# Reading an antibody interface on a cupin domain

The starting design is an antibody Fv, with a heavy chain (HC) and a light chain (LC), set against the loops and strands of a Cupin type-2 domain-containing protein from Bacteroidota.

Target: MENKPLDNVFDAPGWDKIKEYYETLIEKPGFRIEKIMSSGHTSPAEGWYDQNENETVILLKGHAVIEFEKDRRVEMKTGDVLTIYAHELHKVVFTSVDPECVWVAVFWN

Starting design: VH: QVQLVQSGGEVKKPGASVKVSCKASGYTSTDGLISWVRQAPGQGLEWMGWIGTSFGRTNYEQKFQGRVTMTTDTSTGTAYMELRSLTSDDTAVYYCARAVKDEEYGYYYFFLGVWGQGTTVTVSS VL: DIQLTQSPDSLAVSLGERATINCKSSQSLFFSPFDKEDLAWYQQKPGQPPKLLIYWASTRASGVPDRFSGSGSGTDFTLTISSLQAEDVAVYYCQQGDNNLITFGGGTKVDIK

Predicted structure:
């Protein structure tokens, strides 16, 4: 008899909903996979994300807008996939409150 | 069309609490961004807060922070607003309102498209 | 804190004539994620709940007659009723939704002259 444990990307047990929810699903040398949930949460008005890894992000639920330098904006609907390369400055400027946003992010090199 | 039906009017004494319900008609619905708005006699509209029914995030106007609790019951499709420590200044009609839904992508804006009939709360000593 | 100031507080307009209501915001209502103005207009008739007329400054809500139109940008917005009807006697409110907050203007009462 075998039972394989299942995670569900739509579950966020214990989330206080004040900040985005983050959970590492797997982490190995050279990559990790996270699930992320947001509901109206956005990046701080000041500053940009500048990360060492490449990031491929999949929006599984909700609607979002990601801003890059020089006022470039990418609108993401459910099912969209976006790759953000290392050191590409970006920030999240909109996430829908209802439905909430559910993301899977793959960080890789 | 979705309609919002609110609970009946209430008379309360200072210091009491009131809990107003708001339910979508036609179908049981748990989806929506629901705002609560009140209107004192002869006065304008005052937003109290909203609740996102998908996972229950709330945002309260600072004036009501600590006195108001907004909840939903997804099994019945009912939203609730509870206002505590009532004073005569809380005498008003209380409305629930559902946000406008984006037709293409199905998410909710912060514009109030469907309104309940209102619930009169009178606070008198 | 965004404040919305409506003018005039009241106006009387002859049937069939144009009514113009202004709303001024203390800050720009330009919502850059969507390149839209984050302003709505509501109608409230006596004894009734408010009714959404316009959102995103100029988008007419479903079922709202063509005589209602919204315009403006930045801090200055206008609701126009091109040909006032008897059923348009009401109080009209503007509303903003910036930063996931909601603020209403003080209202403008429209009557028939």
């Amino acid at each position: 008899m075998e039972n394989k444990p299942l995670d569900n990307v739509f579950d966020a047990p214990g989330w206080d909903k004040i900040k985005e929810y983050y959970e590492t699903l797997i982490e190995k040398p050279g990559f990790r996979i996270e699930k992320i949930m947001s509901s109206g949460h956005t990046s701080p008005a000041e500053g940009w994300y500048d990360q060492n890894e490449n990031e491929t992000v999949i929006l599984l639920k909700g609607h979002a807008v990601i801003e890059f330098e020089k006022d470039r904006r990418v609108e993401m609907k459910t099912g969209d996939v976006l790759t953000i390369y290392a050191h590409e400055l970006h920030k999240v400027v909109f996430t829908s409150v209802d439905p909430e946003c559910v993301w899977v992010a793959v960080f890789w090199n | 069309q979705v309609q919002l039906v609110q609970s009946g009017g209430e008379v309360k004494k200072p210091g009491a609490s009131v809990k107003v319900s708001c339910k979508a008609s036609g179908y049981t619905s748990t989806d929506g961004l629901i705002s609560w708005v009140r209107q004192a006699p002869g006065q304008g509209l005052e937003w109290m807060g909203w609740i996102g029914t998908s996972f229950g995030r709330t945002n309260y106007e600072q004036k009501f922070q600590g006195r108001v609790t907004m909840t939903t019951d997804t099994s019945t499709g009912t939203a609730y607003m509870e206002l505590r420590s009532l004073t005569s200044d809380d005498t008003a009609v209380y409305y629930c309102a559902r946000a406008v839904k984006d037709e293409e992508y199905g998410y909710y804006y912060f514009f109030l498209g469907v309104w309940g009939q209102g619930t009169t709360v009178t606070v008198s000593s | 804190d965004i404040q919305l100031t409506q003018s005039p507080d009241s106006l009387a307009v002859s049937l069939g004539e144009r009514a113009t209501i202004n709303c001024k915001s203390s800050q720009s209502l330009f919502f850059s994620p969507f390149d839209k103005e984050d302003l709505a207009w509501y109608q409230q008739k006596p004894g009734q709940p408010p009714k959404l007329l316009i959102y995103w400054a100029s988008t007419r809500a479903s079922g709202v007659p063509d005589r209602f139109s919204g315009s403006g940008s930045g801090t200055d917005f206008t609701l126009t009723i091109s040909s006032l009807q008897a059923e348009d006697v009401a109080v009209y409110y503007c509303q903003q939704g910036d930063n996931n907050l909601i603020t209403f203007g003080g209202g403008t009462k429209v009557d028939i002259k």

Numbering runs sequentially along each chain, and residues without an HC or LC prefix belong to the target. CDR-H2 meets W15, K17, S39 and the V97–E100 loop. CDR-H3 reaches that loop too, along with H63, K77 and F94, while CDR-L1 covers V65, V93 and F94 and forms a salt bridge with R73.

All structures and outcomes here are a model's predictions, untested by experiment. Each design is compared with the best so far, called the working design.

## 1. HC L33E, HC F55W, LC F34T

Problem: HC L33 grazes V97 and D98, HC F55 rests on W15, K17 and E100, and LC F34 lies against F94. What do glutamate, tryptophan and threonine, respectively, do here?

Solution: The modelled interface deteriorates sharply, and no reliable pose emerges. Placing an acid near D98 or losing aromatic packing on F94 could be responsible.

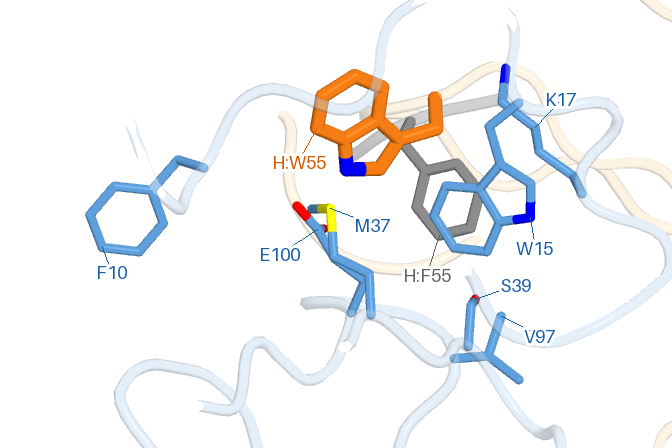
HC F55W overlaid on the earlier pose near W15, K17 and E100, with the old side chain gray, the new one orange and target residues blue. Only one of the repeated predictions is pictured each time, with dashes for its possible hydrogen bonds; the description keeps to bonds found in a majority of the models.

## 2. HC F55Q, HC Y108K

Problem: HC F55 contacts W15, K17 and E100, while HC Y108 lies against D98, hydrogen bonding backbone to backbone. Do glutamine and lysine suit these spots?

Solution: The modelled interface deteriorates. HC Q55 keeps only K17, adding a backbone hydrogen bond, and HC K108 finds no lasting partner. HC Y109 gains S96 and P99, but HC Y105 loses H63 and K77, suggesting that CDR-H3 shifts.

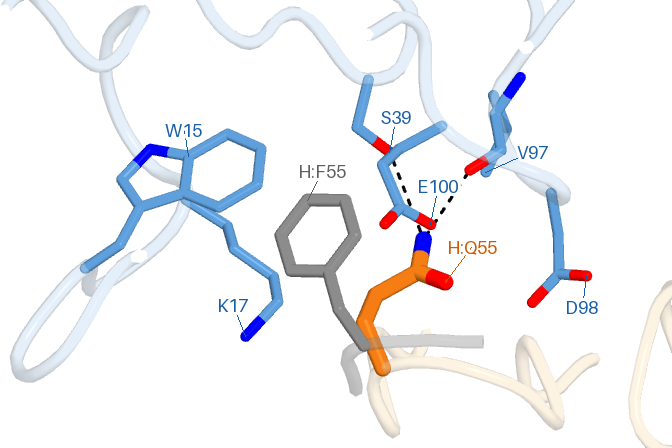
HC F55Q beside W15, K17 and E100.

## 3. HC T53R, HC S54H, LC F34L

Problem: HC T53 and HC S54 make backbone hydrogen bonds with D98, the serine also bonds to E100, and LC F34 touches F94. How do arginine, histidine and leucine compare?

Solution: No dependable pose remains, a severe deterioration of the modelled interface. Larger side chains may crowd the acidic loop, though the lost LC ring could also matter.

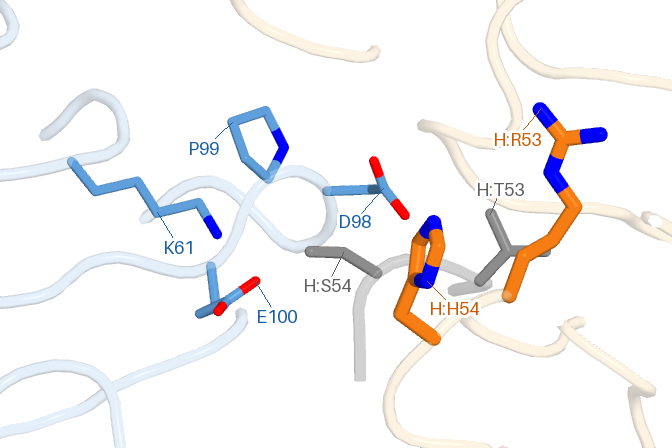
HC T53R and HC S54H overlaid on the earlier pose near D98, P99 and E100.

## 4. HC S54L, HC Y105E, HC Y108W

Problem: HC S54 bonds to D98 and E100, HC Y105 leans on H63 and K77, and HC Y108 holds D98. What follows from leucine, glutamate and tryptophan?

Solution: The modelled interface deteriorates badly, leaving the placement uncertain. Leucine lacks a hydroxyl to offer E100, one possible cause among these mutations.

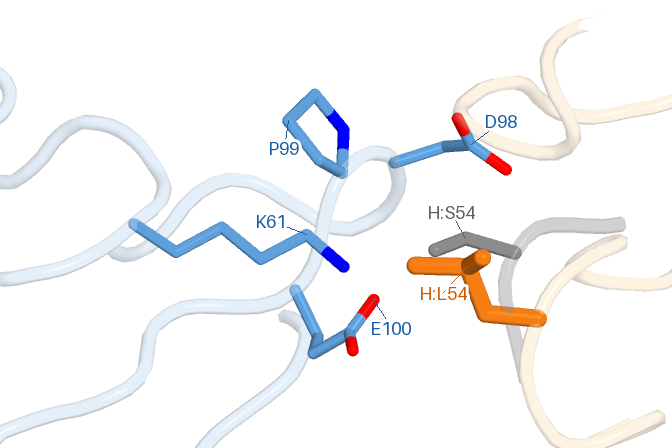
HC S54L overlaid on the earlier pose near K61, D98 and E100.

## 5. HC G32Y, HC F55R

Problem: HC G32 just brushes D98, and HC F55 sits against W15, K17 and E100. What happens with tyrosine and arginine?

Solution: Here the modelled interface deteriorates steeply, without a credible pose. Tyrosine may fit poorly, or arginine may be repelled by K17.

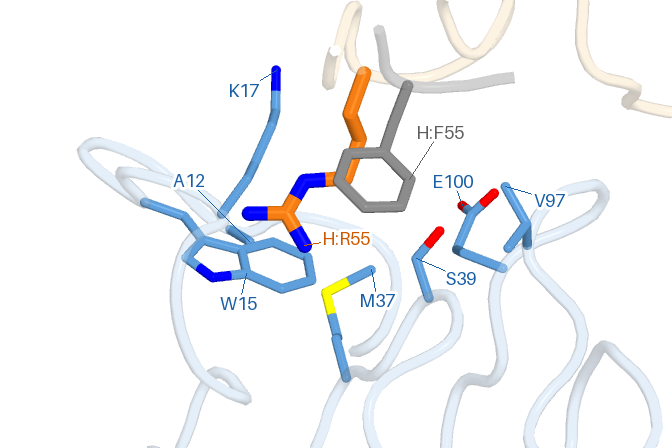
HC F55R overlaid on the earlier pose near W15, K17 and E100.

## 6. HC F55S, HC Y105R

Problem: HC F55 covers W15, K17 and E100, and HC Y105 covers H63 and K77. What if these rings become serine and arginine?

Solution: The modelled interface holds about level, so the starting design stays. HC S55 makes backbone hydrogen bonds with D98 and E100, while HC R105 keeps H63 and forms a salt bridge with E75. These polar gains may offset lost packing, including that of LC P33 on V65.

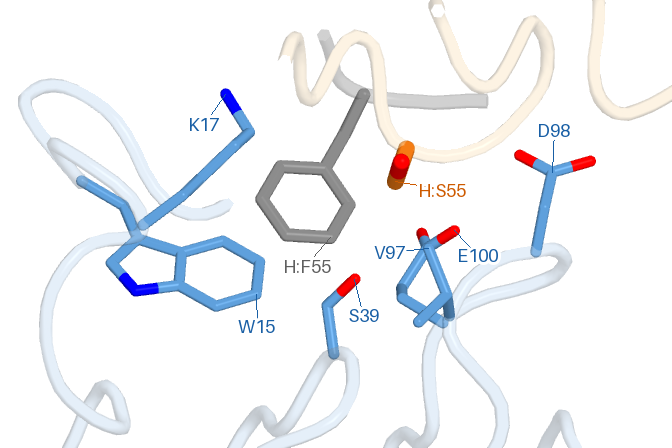
HC F55S beside W15, K17, D98 and E100.

## 7. HC F55M, HC Y107F, LC S32I

Problem: HC F55 meets W15, K17 and E100, HC Y107 meets H63, F94 and S96, and LC S32 bonds to R73 through its backbone. How do methionine, phenylalanine and isoleucine fare?

Solution: The modelled interface improves, and this becomes the working design. The earlier contacts survive, HC M55 adds a backbone hydrogen bond with K17, and LC I32 now nestles against R73. Methionine's flexibility and isoleucine's greasy surface may help, but no mutation can be credited alone.

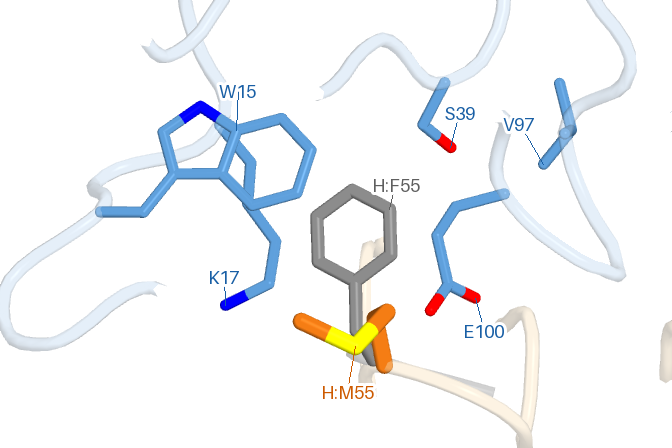
HC F55M beside W15, K17 and E100.

## 8. HC G32H, HC M55S, LC I32S

Problem: HC G32 skims D98, HC M55 touches W15, K17 and E100, and LC I32 lies along R73. What comes of a histidine and two serines?

Solution: Little changes in the modelled interface overall, and design 7 stays. HC H32 still only skims D98. The serines keep the backbone bonds but give up packing on W15, K17 and R73, so that packing may not be essential.

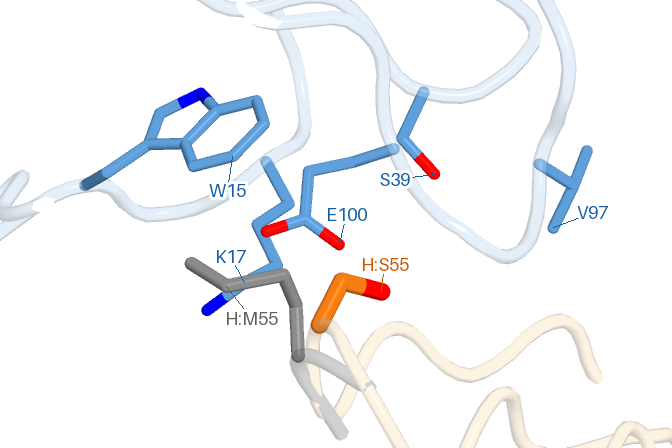
HC M55S beside W15, K17 and E100.

## 9. HC R57H, HC Y108T

Problem: HC R57 touches K17 and S39, bonding to the latter's backbone, while HC Y108 pairs with the backbone of D98. What do histidine and threonine bring?

Solution: With this pair the modelled interface improves, and both mutations join the working design. HC H57 keeps its neighbours and hydrogen bonds to S39. HC T108 retains the backbone pairing and adds a side-chain bond to the D98 backbone, while LC F34 gains V65. That added bond and less positive charge beside K17 are both plausible reasons.

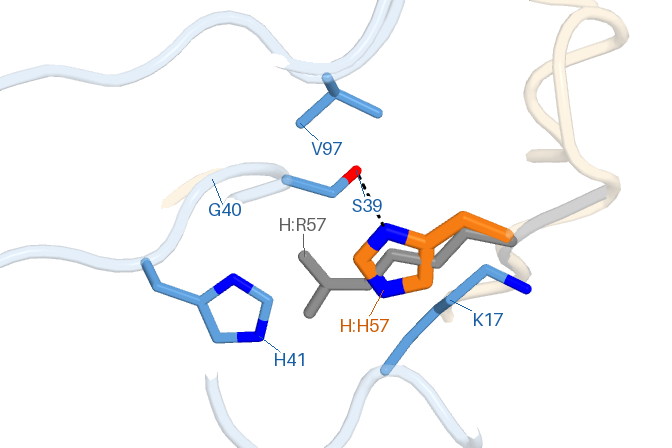
HC R57H beside K17, S39 and G40.

## 10. HC T53P, HC H57S, HC F107Y

Problem: HC T53 now hardly reaches D98, HC H57 engages K17 and S39, and HC F107 contacts H63, F94 and S96. What about proline, serine and tyrosine?

Solution: The modelled interface deteriorates drastically, with no trustworthy pose. Tyrosine worked in the starting design, so suspicion falls on proline distorting CDR-H2 or serine falling short of S39.

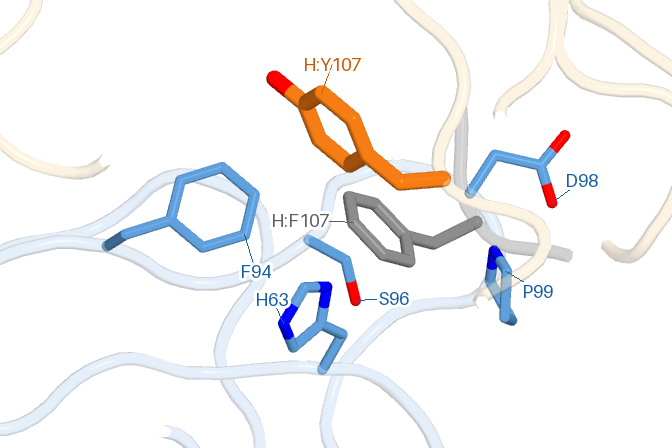
HC F107Y beside H63, F94 and S96.

## 11. HC W50Q, HC G52R

Problem: HC W50 presses on V97, and HC G52 lies at the edge of D98. How does the site respond to glutamine and arginine?

Solution: A large deterioration of the modelled interface leaves the pose unresolved. Glutamine probably covers V97 poorly, and arginine may lack room despite its complementary charge.

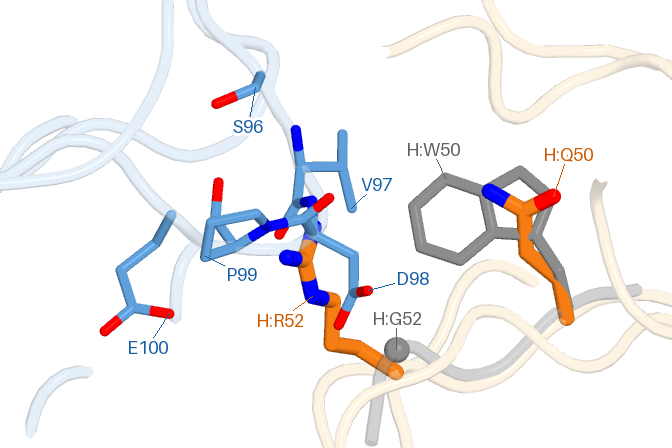
HC W50Q and HC G52R overlaid on the earlier pose near V97, D98 and E100.

## 12. HC G32S, HC Y105Q

Problem: HC G32 grazes D98, and HC Y105 rests on H63 and K77. What do serine and glutamine change?

Solution: The modelled interface deteriorates. HC Q105 keeps both partners. D98 gains a backbone bond from HC S32 and a salt bridge from HC K101, but loses its bond with HC S54. These contacts do not clearly explain the decline.

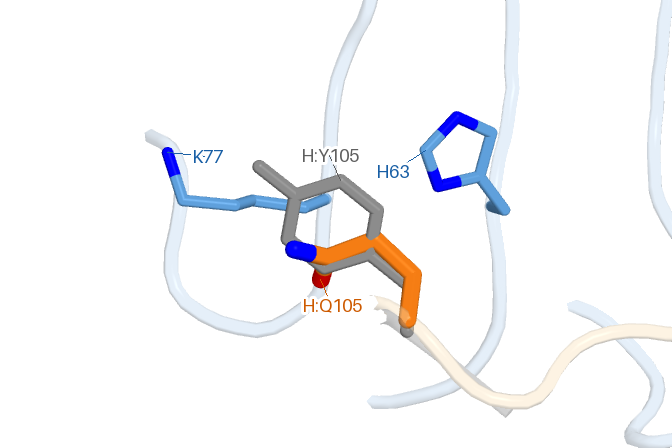
HC Y105Q beside H63 and K77.

## 13. HC G32Y, HC M55K, LC F34S

Problem: HC G32 borders D98, HC M55 engages W15, K17 and E100, and LC F34 now spans H63, V65 and F94. How do tyrosine, lysine and serine perform?

Solution: The model settles on no convincing pose, and the interface deteriorates heavily. As in design 5, HC Y32 accompanies a positive charge at HC 55, so their effects remain entangled. Losing the LC ring may add to the damage.

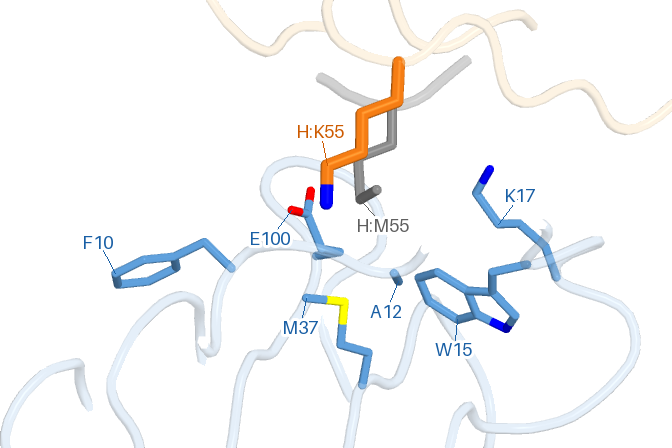
HC M55K overlaid on the earlier pose near W15, K17 and E100.

## 14. HC L33R, HC H57R, HC T108K

Problem: HC L33 brushes V97 and D98, HC H57 bonds to S39, and HC T108 grips D98. What is the effect of two arginines and a lysine?

Solution: Again the modelled interface deteriorates sharply, lacking a reliable pose. HC R57 was tolerated earlier, which points toward the other mutations. Lysine at HC 108 also let go of D98 in design 2.

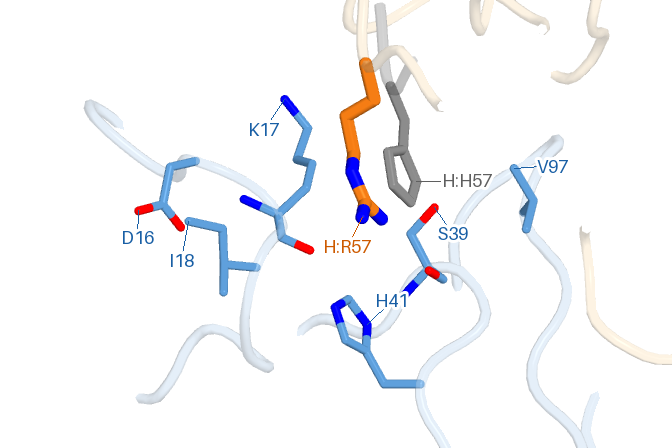
HC H57R overlaid on the earlier pose near K17, S39 and H41.

## 15. LC I32T, LC P33T

Problem: LC I32 holds R73, and LC P33 sits on V65, V93 and F94. What does threonine do at both positions?

Solution: The modelled interface deteriorates severely, and its pose becomes uncertain. Since serine is tolerated at LC 32, the likelier cause is losing proline's rigid, nonpolar ring.

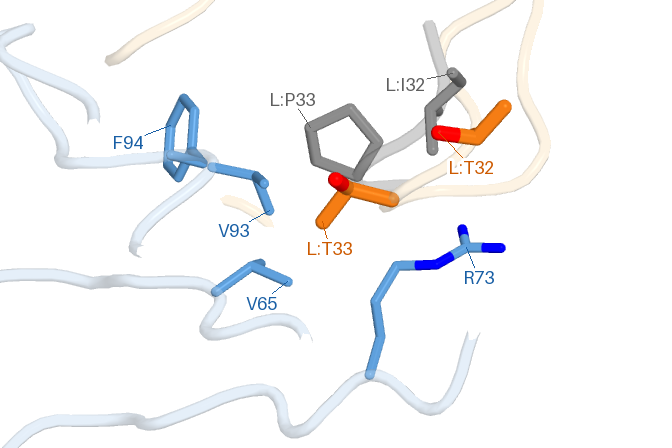
LC I32T and LC P33T overlaid on the earlier pose near V65, R73, V93 and F94.

## What this target wants

Design 9 is the best overall, carrying HC F55M, HC R57H, HC Y107F, HC Y108T and LC S32I. Its modelled interface improves greatly on the start, though confidence in it is only moderate.

Final design: VH: QVQLVQSGGEVKKPGASVKVSCKASGYTSTDGLISWVRQAPGQGLEWMGWIGTSMGHTNYEQKFQGRVTMTTDTSTGTAYMELRSLTSDDTAVYYCARAVKDEEYGFTYFFLGVWGQGTTVTVSS VL: DIQLTQSPDSLAVSLGERATINCKSSQSLFFIPFDKEDLAWYQQKPGQPPKLLIYWASTRASGVPDRFSGSGSGTDFTLTISSLQAEDVAVYYCQQGDNNLITFGGGTKVDIK

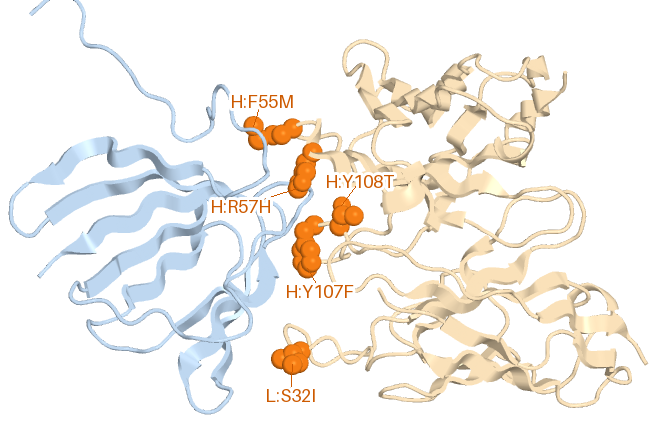
The final complex, with the target pale blue, the binder pale orange and side chains that differ from the start as orange spheres.

The predictions favor nonpolar cover for the target's hydrophobic residues: HC W50 and HC F110 on V97, and HC F107, LC F31, LC P33 and LC F34 around F94. At the acidic D98–E100 loop, they favor small hydrogen-bonding residues, HC S54 and HC T108.

Around the edges, the preferred set is HC M55 by W15, HC H57 at S39, HC Y105 on H63 and K77, and LC I32 with LC D35 at R73. There is some latitude here, since designs with serine at HC 55 or arginine at HC 105 hold level.

The predictions argue against bulky replacements at HC 52–54, charges at HC 33, lysine at HC 108, and giving up HC W50, LC P33 or LC F34. Each warning comes from combined mutations, so individual blame remains an inference.